The target was a PLD phosphodiesterase domain-containing protein from Bacillus.

Target sequence: MIRLINLTKKNKLDSALIKWAGIFRYLQCIQPNGFTLKEWISLNKQHIDEGIVHTLFRILEDMELIKQSQNKYIVINDIQLQRIFELAEIVGSFDYDSLETENEQLLWTIPHGINPVIPRRISKHFEYLNTWIQNLIQTANKRIIFFSPYYSVAGIQQLMISLKALSENKSGITIDWIVNDYDLDMNRKAFEYLLEQSLHENIQMRIFEPLEKQEKKLWFHAKLLLIDQEKGYMGSANFSERALQTQFELGVPLNEQQTKSLVQLIDFWIVSGQFSAKIIV

Starting minibinder sequence: MSSEELKKKYGPETREPIKFLLFSVEGDLGLFLEDRNEKLLENIKEDIAELKKYGLNVEKLEEVVKEAEKAKPSEKKKIRARMKRIRLELMKF

The predicted pose of the binder on its target:
Amino acid sequence: MIRLINLTKKNKLDSALIKWAGIFRYLQCIQPNGFTLKEWISLNKQHIDEGIVHTLFRILEDMELIKQSQNKYIVINDIQLQRIFELAEIVGSFDYDSLETENEQLLWTIPHGINPVIPRRISKHFEYLNTWIQNLIQTANKRIIFFSPYYSVAGIQQLMISLKALSENKSGITIDWIVNDYDLDMNRKAFEYLLEQSLHENIQMRIFEPLEKQEKKLWFHAKLLLIDQEKGYMGSANFSERALQTQFELGVPLNEQQTKSLVQLIDFWIVSGQFSAKIIV
Amino acid sequence: MSSEELKKKYGPETREPIKFLLFSVEGDLGLFLEDRNEKLLENIKEDIAELKKYGLNVEKLEEVVKEAEKAKPSEKKKIRARMKRIRLELMKF
Repeated sequence: MIRLINLTKKNKLDSALIKWAGIFRYLQCIQPNGFTLKEWISLNKQHIDEGIVHTLFRILEDMELIKQSQNKYIVINDIQLQRIFELAEIVGSFDYDSLETENEQLLWTIPHGINPVIPRRISKHFEYLNTWIQNLIQTANKRIIFFSPYYSVAGIQQLMISLKALSENKSGITIDWIVNDYDLDMNRKAFEYLLEQSLHENIQMRIFEPLEKQEKKLWFHAKLLLIDQEKGYMGSANFSERALQTQFELGVPLNEQQTKSLVQLIDFWIVSGQFSAKIIV
Repeated sequence: MSSEELKKKYGPETREPIKFLLFSVEGDLGLFLEDRNEKLLENIKEDIAELKKYGLNVEKLEEVVKEAEKAKPSEKKKIRARMKRIRLELMKF
């Protein structure tokens, strides 16, 4: 059912579900021995991409609602097919785009050589955090926020593959780096390395830290990556080699509303001066 | 003509095409509300004309189509709900 809802929402065809149910009902009644794909498409009247129809029929075959024999299809279970289309229409009427299935994915960093080996039935629920972060960075169109108490040279080096690819393919990107203590030796060395990489010709970069001279200095331990107010990551891993490659770390993807809320909070702290600009390039 | 009168006048082979036209009107109206494609509106009007030839009372269908032609985005769900109620009422045969 979720595959059916995703197919229709992706193609802006969620309103067509009731018509498609009608076509299957009609064909079952007048052609109980089977119907062709062309016959089904002709009843749709509106032009429809045949690729969408092939995908629909594959979904329904996988659900055991229809089957194919000799270029003809038959409805195996008409009651269940009608129920599935009715439920898909109802569920699809809710705005699930802001509550995407992407939030069901878990992210991890797992040490090499751990025994016993984790079975695939467990590990299939996780994706590698570093790979996810690299892919996420490349989706940026306007702004990236890195938020972590710690960065290392090796951690920045891991990110550099995606950052260089981004800088070669896009312009007008701003990258904001939030760090707890810029002057900490590990952090300072990481940002000195970053600034040497010549990314600033195509990418504006800003480095912020909490205002040092306030009566209560903001200390944070959150680790975030936020893209364009649209998507992001939250987890345990700092942007360091240990957290990205060698330690056990966990994370989750962020949806659009969660990302917007966090960007608003960070921007409030930047505008109010709670985070002060250390470097602007 | 009432649903009971339609059931008496038409056998199953004629009732199924009528039901299909009703499903088609509902689906095409939903798509028209999302993407103001005039071809969809044309198909809807042709289907309603065919339903009228079978003797269905299409007055409510014609009214909901006119409402859909003038609909704002905020009215889509209300109009779809009304169309579904009309179809269910007309399909009682």

All structures and binding effects described here were predicted by computation, and none was measured in a laboratory.

## Round 1

Once Y10F/E16W/N37P was made, the predicted interaction with the target was severely undermined. The variant could not be placed on the target with confidence. In the starting design, Glu16 on the binder's second helix had formed a salt bridge with target Arg25 and rested against target Cys29. The binder's loop residues did little: Tyr10 had no stable contact, and Asn37 only grazed target Gln46. Tryptophan cannot replace the charge of Glu16, a plausible cause, although proline may also have strained the loop. The starting design remained the working design.

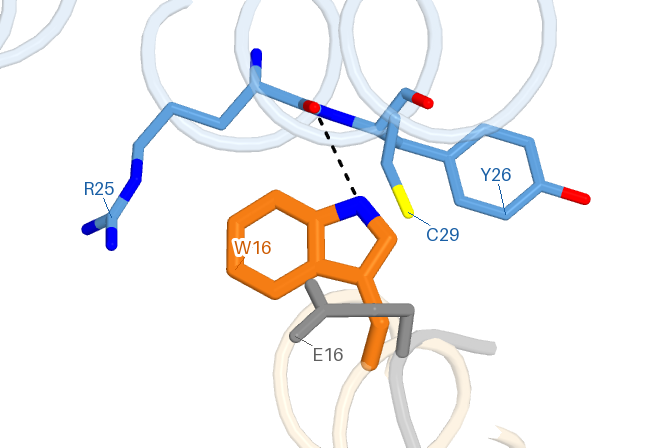
E16W is shown near target Arg25, Tyr26 and Cys29, with the old side chain in gray, the new one in orange and target residues in blue. Only one of the repeated predictions is pictured each time, with dashes for its possible hydrogen bonds; the discussion ignores those that don't recur across predictions.

## Round 2

In terms of predicted binding, I18L/F20L was an improvement over the working design. Binder Phe20, on helix 2, had lain against a largely nonpolar patch formed by target Gly22, Ile23, Tyr26 and Leu43. The smaller leucine covered the same patch but fell short of Leu43. Binder position 18 made no lasting contact as either isoleucine or leucine. The contacts did not explain the gain, and neither mutation could be credited alone. Both were carried forward.

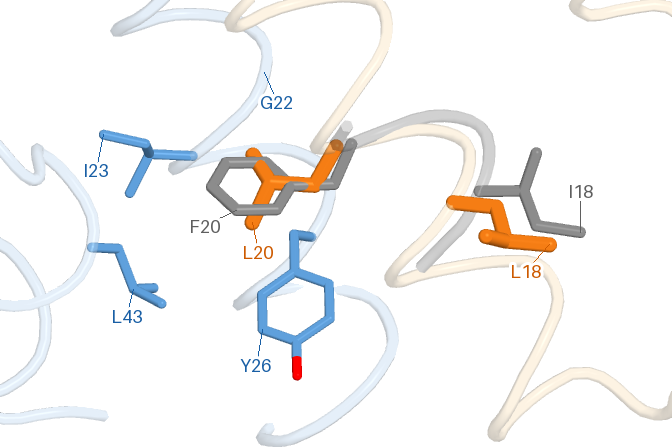
F20L and I18L are shown with target Gly22, Ile23, Tyr26 and Leu43.

## Round 3

Compared with the working design, the binder carrying L20Y/F23I/S24E showed a large loss of predicted affinity. No reliable binding mode emerged. All three mutations lay on the contact face of helix 2, where Leu20 had covered target Gly22, Ile23 and Tyr26, Phe23 had met target Ile18, Gly22 and Arg25, and Ser24 had touched target Lys19. A new hydroxyl, a branched isoleucine and a longer, charged glutamate may together have been too much for such closely fitted helices. The variant was discarded.

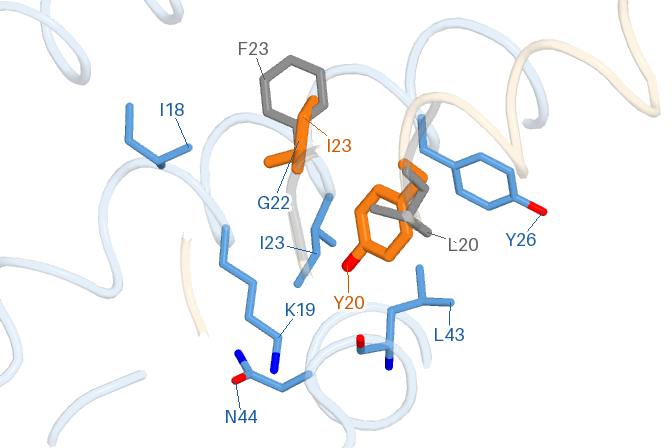
L20Y and F23I are laid onto the earlier design's pose, near target Ile18, Lys19, Gly22, Ile23 and Tyr26.

## Round 4

With F23L/E26F/E34D in place, the modelled interaction was weakened. On helix 2, Leu23 kept the contact with target Ile18 but lost Phe23's reach to target Gly22 and Arg25. Binder Glu26 had also leaned on target Ile18, whereas Phe26 found no steady partner. Binder position 34 skimmed target Ser15 before and after. Elsewhere, binder Glu16 lost its salt bridge to target Arg25, and binder Asp28 and Leu31 lost packing against target Lys19 and Ala16, respectively. The helix seemed to sit less snugly, and the mutations were dropped.

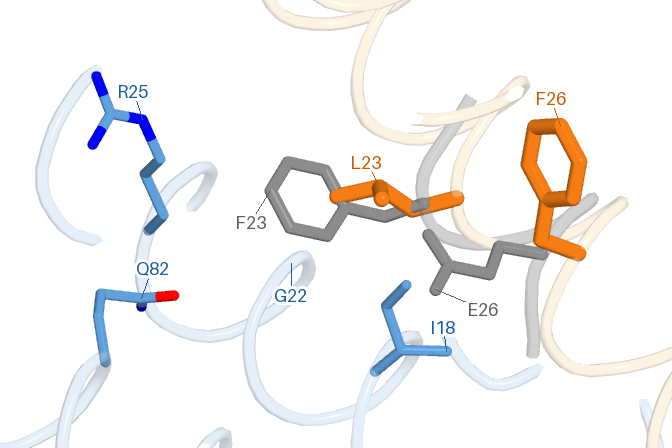
F23L and E26F are shown with target Ile18, Gly22, Arg25 and Gln82.

## Round 5

For predicted binding, E16Y was a large step backward from the working design. Binder Glu16 had paired with target Arg25 while touching target Tyr26 and Cys29, and tyrosine retained only the Cys29 contact. Binder Lys19 was no longer close to the like charge of target Arg25, but any relief was evidently insufficient. This single mutation suggested that position 16 needed a negative charge facing the arginine, consistent with the tryptophan variant in round 1. Glu16 stayed.

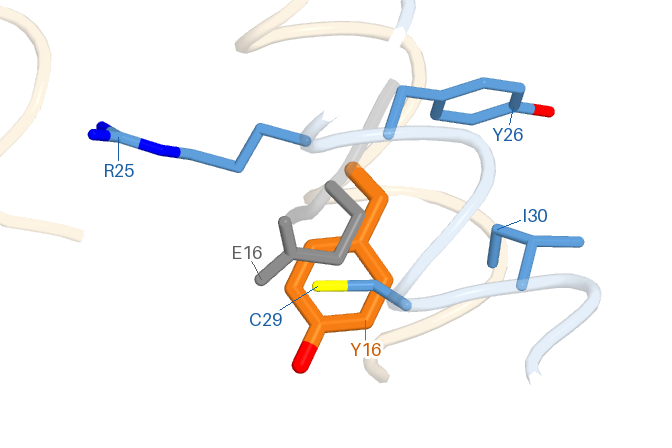
E16Y is shown with target Arg25, Tyr26, Cys29 and Ile30.

## Round 6

Relative to the working design, the binder carrying E26Q/K84R showed essentially no change in predicted affinity. Binder Gln26 lay against target Ile18 as glutamate had, suggesting that this contact did not need a charge. On helix 5, Lys84 had only brushed target Ile18 and Glu89, and arginine made no stable contact.

Elsewhere, binder Phe23 reached target Ala21, and binder Arg87 gained a salt bridge to target Glu86. Packing was lost between binder Asp28 and target Lys19 and between binder Leu31 and target Leu13, as was the backbone hydrogen bond from binder Gly30 to target Ser15. These shifts may have cancelled out. Neither mutation was kept.

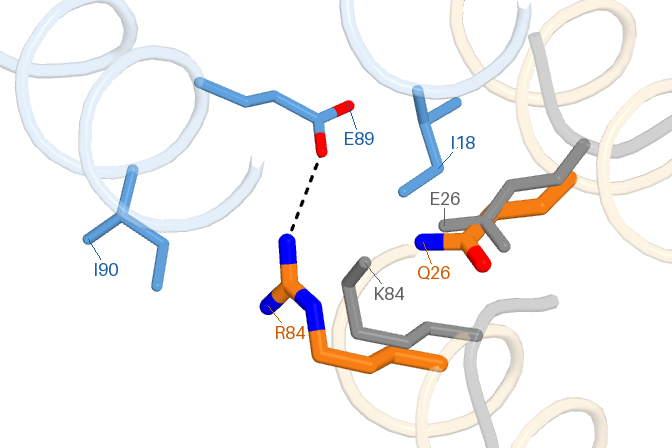
E26Q and K84R are shown with target Ile18, Glu89 and Ile90.

## Round 7

After D28N/K77R was introduced, the computed interaction was badly undermined. The position of the binder became uncertain. Asp28, on helix 2, had rested against target Lys19 and formed a salt bridge with it, whereas Lys77 on helix 5 had made only glancing contact with target Ser93. Asparagine has nearly the shape of aspartate but lacks its charge, so the missing ion pair was the likelier cause, though it was not tested alone. The working design was unchanged.

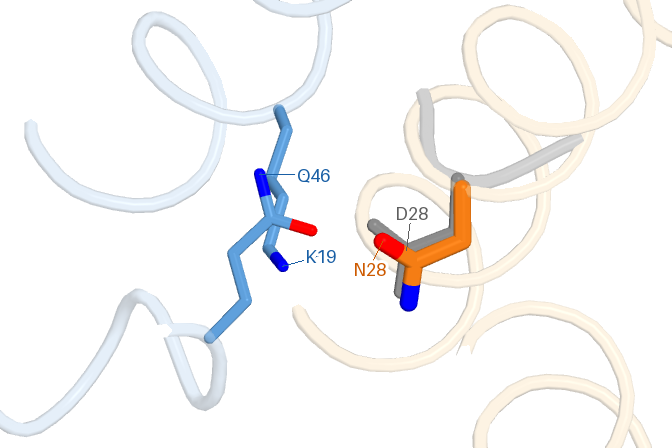
D28N is laid onto the earlier design's pose, beside target Lys19 and Gln46.

## Round 8

As far as predicted binding went, L40F/K84L was a step backward. On helix 3, Phe40 met target Gln46 just as leucine had, so the larger ring found no new partner. Binder Leu84 gave up lysine's marginal contacts with target Ile18 and Glu89. Binder Arg87 gained a salt bridge to target Glu86, but binder Leu31 came away from target Leu13 and Ala16. That lost hydrophobic packing may have outweighed the new ion pair, and the variant was set aside.

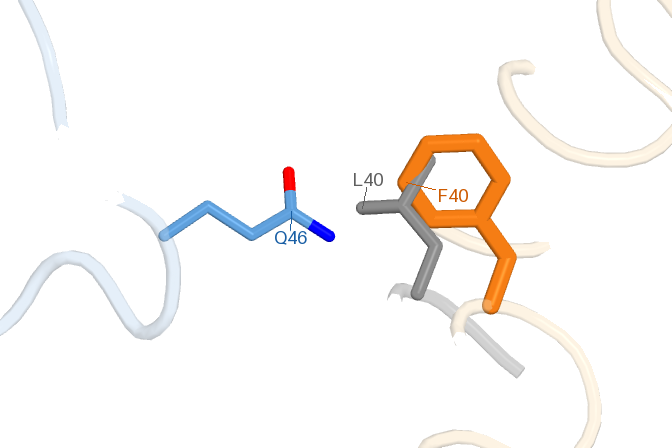
L40F is shown beside target Gln46.

## Round 9

Against the working design, the binder carrying E16F/L20W/K84H showed a steep drop in predicted affinity. It yielded no trustworthy complex. Phenylalanine removed the charge that binder Glu16 had offered target Arg25, as the other aromatics there had done. Tryptophan may also have been too bulky where binder Leu20 had fitted against target Gly22, Ile23 and Tyr26. Binder Lys84 had little contact to lose. None of the mutations was retained.

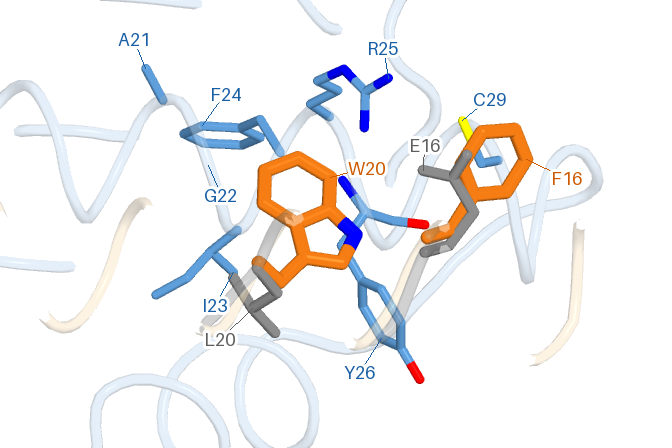
L20W and E16F are laid onto the earlier design's pose, near target Gly22, Ile23, Arg25, Tyr26 and Cys29.

## Round 10

Once S24E/D47G was made, the predicted interaction was greatly weakened. No dependable pose was obtained. Binder Ser24 had sat against target Lys19, and although glutamate might pair with lysine, it may not have fitted the space. Glycine removed the salt bridge between binder Asp47 and target Lys45 and could also have loosened helix 3. S24E had now appeared in two heavy predicted losses, but never alone. Both mutations were rejected.

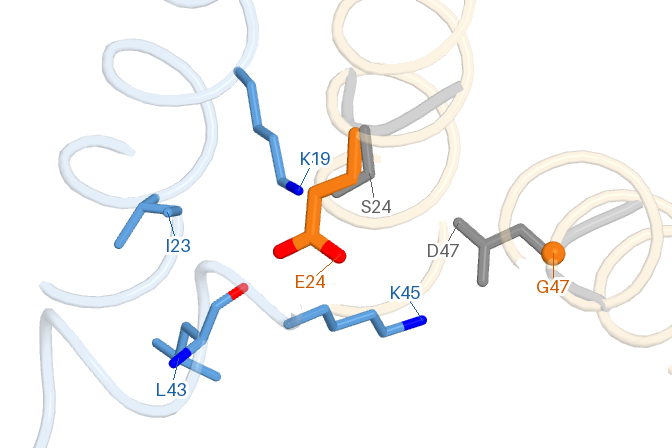
S24E and D47G are laid onto the earlier design's pose, near target Lys19, Ile23, Leu43 and Lys45.

## Round 11

In terms of modelled binding, L31I was a setback. Binder Leu31, late in helix 2, had nestled against target Leu13, Ser15 and Ala16, whereas isoleucine met only Ser15. The two side chains are isomers, so shape probably mattered more than hydrophobicity: isoleucine branches nearer the backbone and apparently could not reach the nonpolar residues. Leu31 was kept.

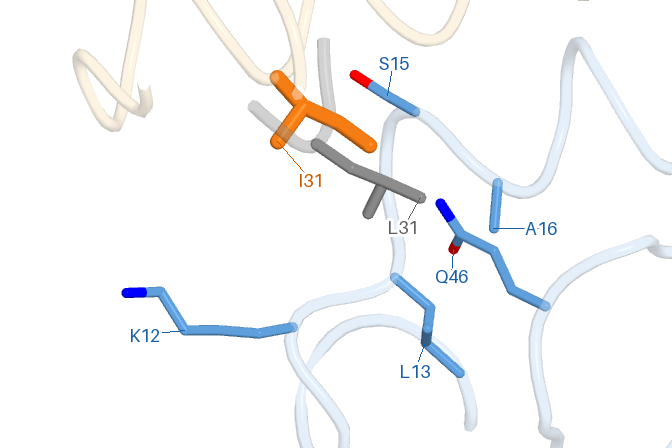
L31I is shown with target Lys12, Leu13, Ser15, Ala16 and Gln46.

## Round 12

Compared with the working design, the binder carrying F23E/L31I/R87K showed a major loss of expected affinity. Its placement could not be established. Glutamate put a charge where binder Phe23 had covered target Ile18, Gly22 and Arg25, and burying it may have cost more than the arginine could repay. L31I had already been unfavorable alone, while binder Arg87 on helix 5 had only grazed target Ile18. The variant was not pursued.

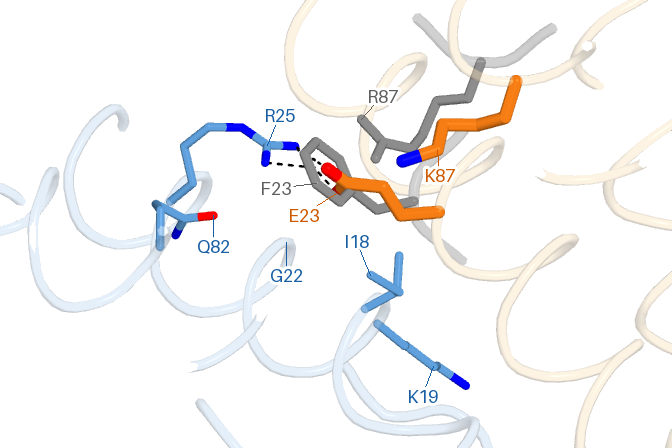
F23E and R87K are shown with target Ile18, Lys19, Gly22, Arg25 and Gln82.

## Round 13

With F23M made, the predicted interaction was strengthened. Binder Met23 preserved the contacts with target Ile18 and Gly22 and exchanged Arg25 for Ala21. The backbone hydrogen bond between binder Gly30 and target Ser15 disappeared. Long, unbranched and nonpolar, methionine may have followed this shallow surface better than a rigid ring. That reading also fitted the variants with branched leucine or isoleucine and charged glutamate, though each carried other mutations. F23M joined the working design.

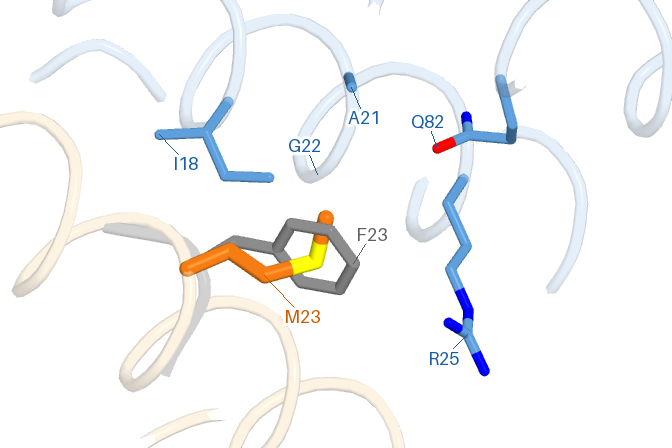
F23M is shown with target Ile18, Ala21, Gly22, Arg25 and Gln82.

## Round 14

For predicted binding, E13K was neither a gain nor a loss. Binder position 13, near the start of helix 2, only skimmed target Ile30 as either glutamate or lysine. With no charged partner in contact, reversing the charge apparently mattered little. The working design kept Glu13.

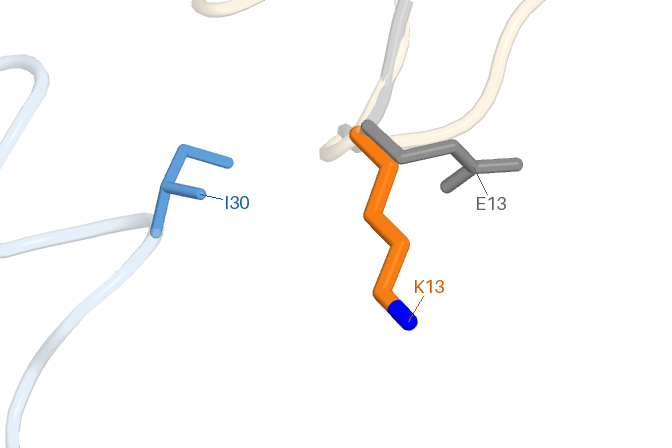
E13K is shown beside target Ile30.

## Round 15

Relative to the working design, the binder carrying P17Y/L20F/E42K showed a gain in predicted affinity. Binder Tyr17 lay against target Tyr26 as proline had, but offered an aromatic surface and may have suited helix 2 better. Restoring binder Phe20 recovered target Leu43 alongside Gly22, Ile23 and Tyr26. Position 42, on helix 3, had no persistent contact before or after.

Nearby, binder Glu13 settled against target Cys29 and Ile30, and binder Glu16 gained packing against target Arg25, suggesting a closer fit at this end of the helix. No mutation could be credited individually, especially as Leu20 had been part of the gain in round 2. All three were carried forward.

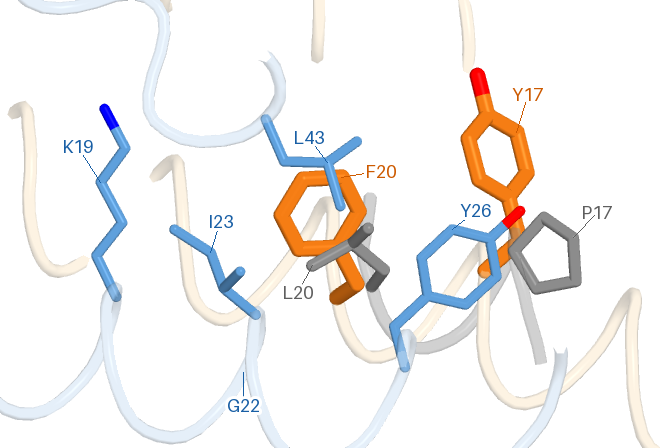
L20F and P17Y are shown with target Lys19, Gly22, Ile23, Tyr26 and Leu43.

## Round 16

After S24Y/G30Y/R87F was introduced, the modelled interaction was severely undermined. No convincing arrangement of the complex was found. Binder Ser24 had touched target Lys19, and binder Gly30 had just reached target Ser15, so tyrosines at these small positions may have pushed the helices apart. Phenylalanine also replaced binder Arg87, which had rested on target Ile18. The working design stood.

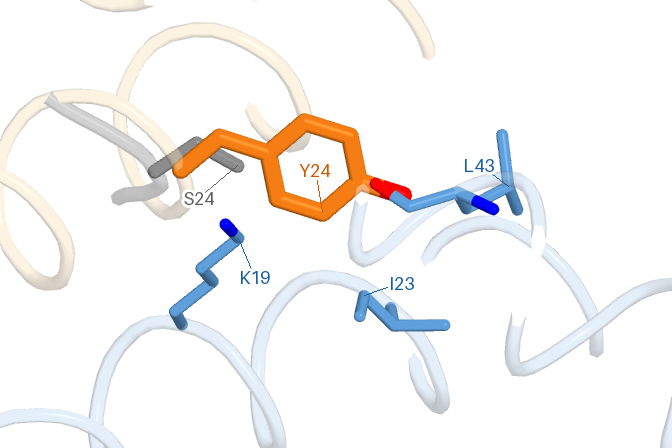
S24Y is laid onto the earlier design's pose, near target Lys19, Ile23 and Leu43.

## Round 17

In terms of predicted binding, E13K/R87K was a step backward. Binder Lys13 kept glutamate's contacts with target Cys29 and Ile30, but Lys87 lost arginine's contact with target Ile18, and binder Met23 also left Ile18. Binder Arg80 gained a salt bridge to target Glu89, and binder Glu26 no longer lay close to that like charge, yet these changes did not compensate. Uncovering target Ile18 was a plausible cause. E13K had been neutral in round 14, which pointed toward R87K, though the background had since changed. Neither was adopted.

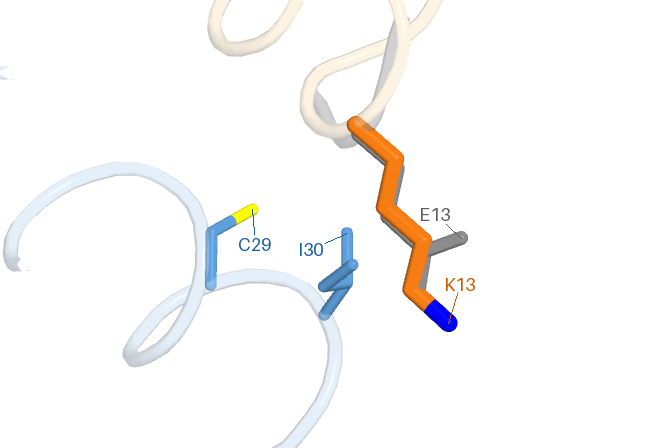
E13K is shown with target Cys29 and Ile30.

## The final design

The best design overall came from round 15 and was predicted to bind far better than the start, with a confidently modelled interface. It carried P17Y/I18L/F23M/E42K, with position 20 back at its original phenylalanine.

Final sequence: MSSEELKKKYGPETREYLKFLLMSVEGDLGLFLEDRNEKLLKNIKEDIAELKKYGLNVEKLEEVVKEAEKAKPSEKKKIRARMKRIRLELMKF

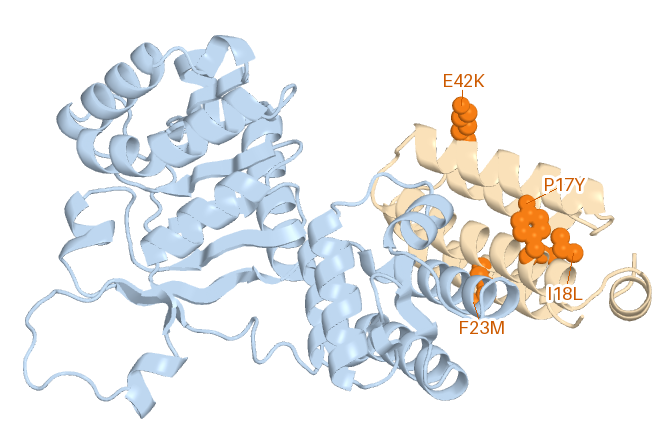
The whole final complex is shown with the target in pale blue, the binder in pale orange and the side chains that differ from the start as orange spheres.

## What the predictions favored

The predictions favored an interface carried by binder helix 2, with nonpolar side chains of the right shape. These were methionine at 23 over target Ile18, Ala21 and Gly22, phenylalanine or leucine at 20 over target Gly22, Ile23 and Tyr26, and leucine at 31 against target Leu13, Ser15 and Ala16. Tyr17 beside target Tyr26 and Arg87 against target Ile18 belonged to the best combination, though neither was tested alone.

Around this core, the predictions favored acidic binder residues facing the target's basic ones: Glu16 with Arg25, Asp28 with Lys19, and Asp47 with Lys45. The evidence was most direct for Glu16. Binder position 13 tolerated either charge when lightly engaged, and Gln26 with Arg84 was neutral.

The clearest things to avoid were an aromatic at binder position 16 and isoleucine at 31. Variants with several mutations also argued, less directly, against tyrosine or tryptophan at 20, branched or charged side chains at 23, larger residues at 24 and 30, lysine at 87, and removing the charge at 28 or 47.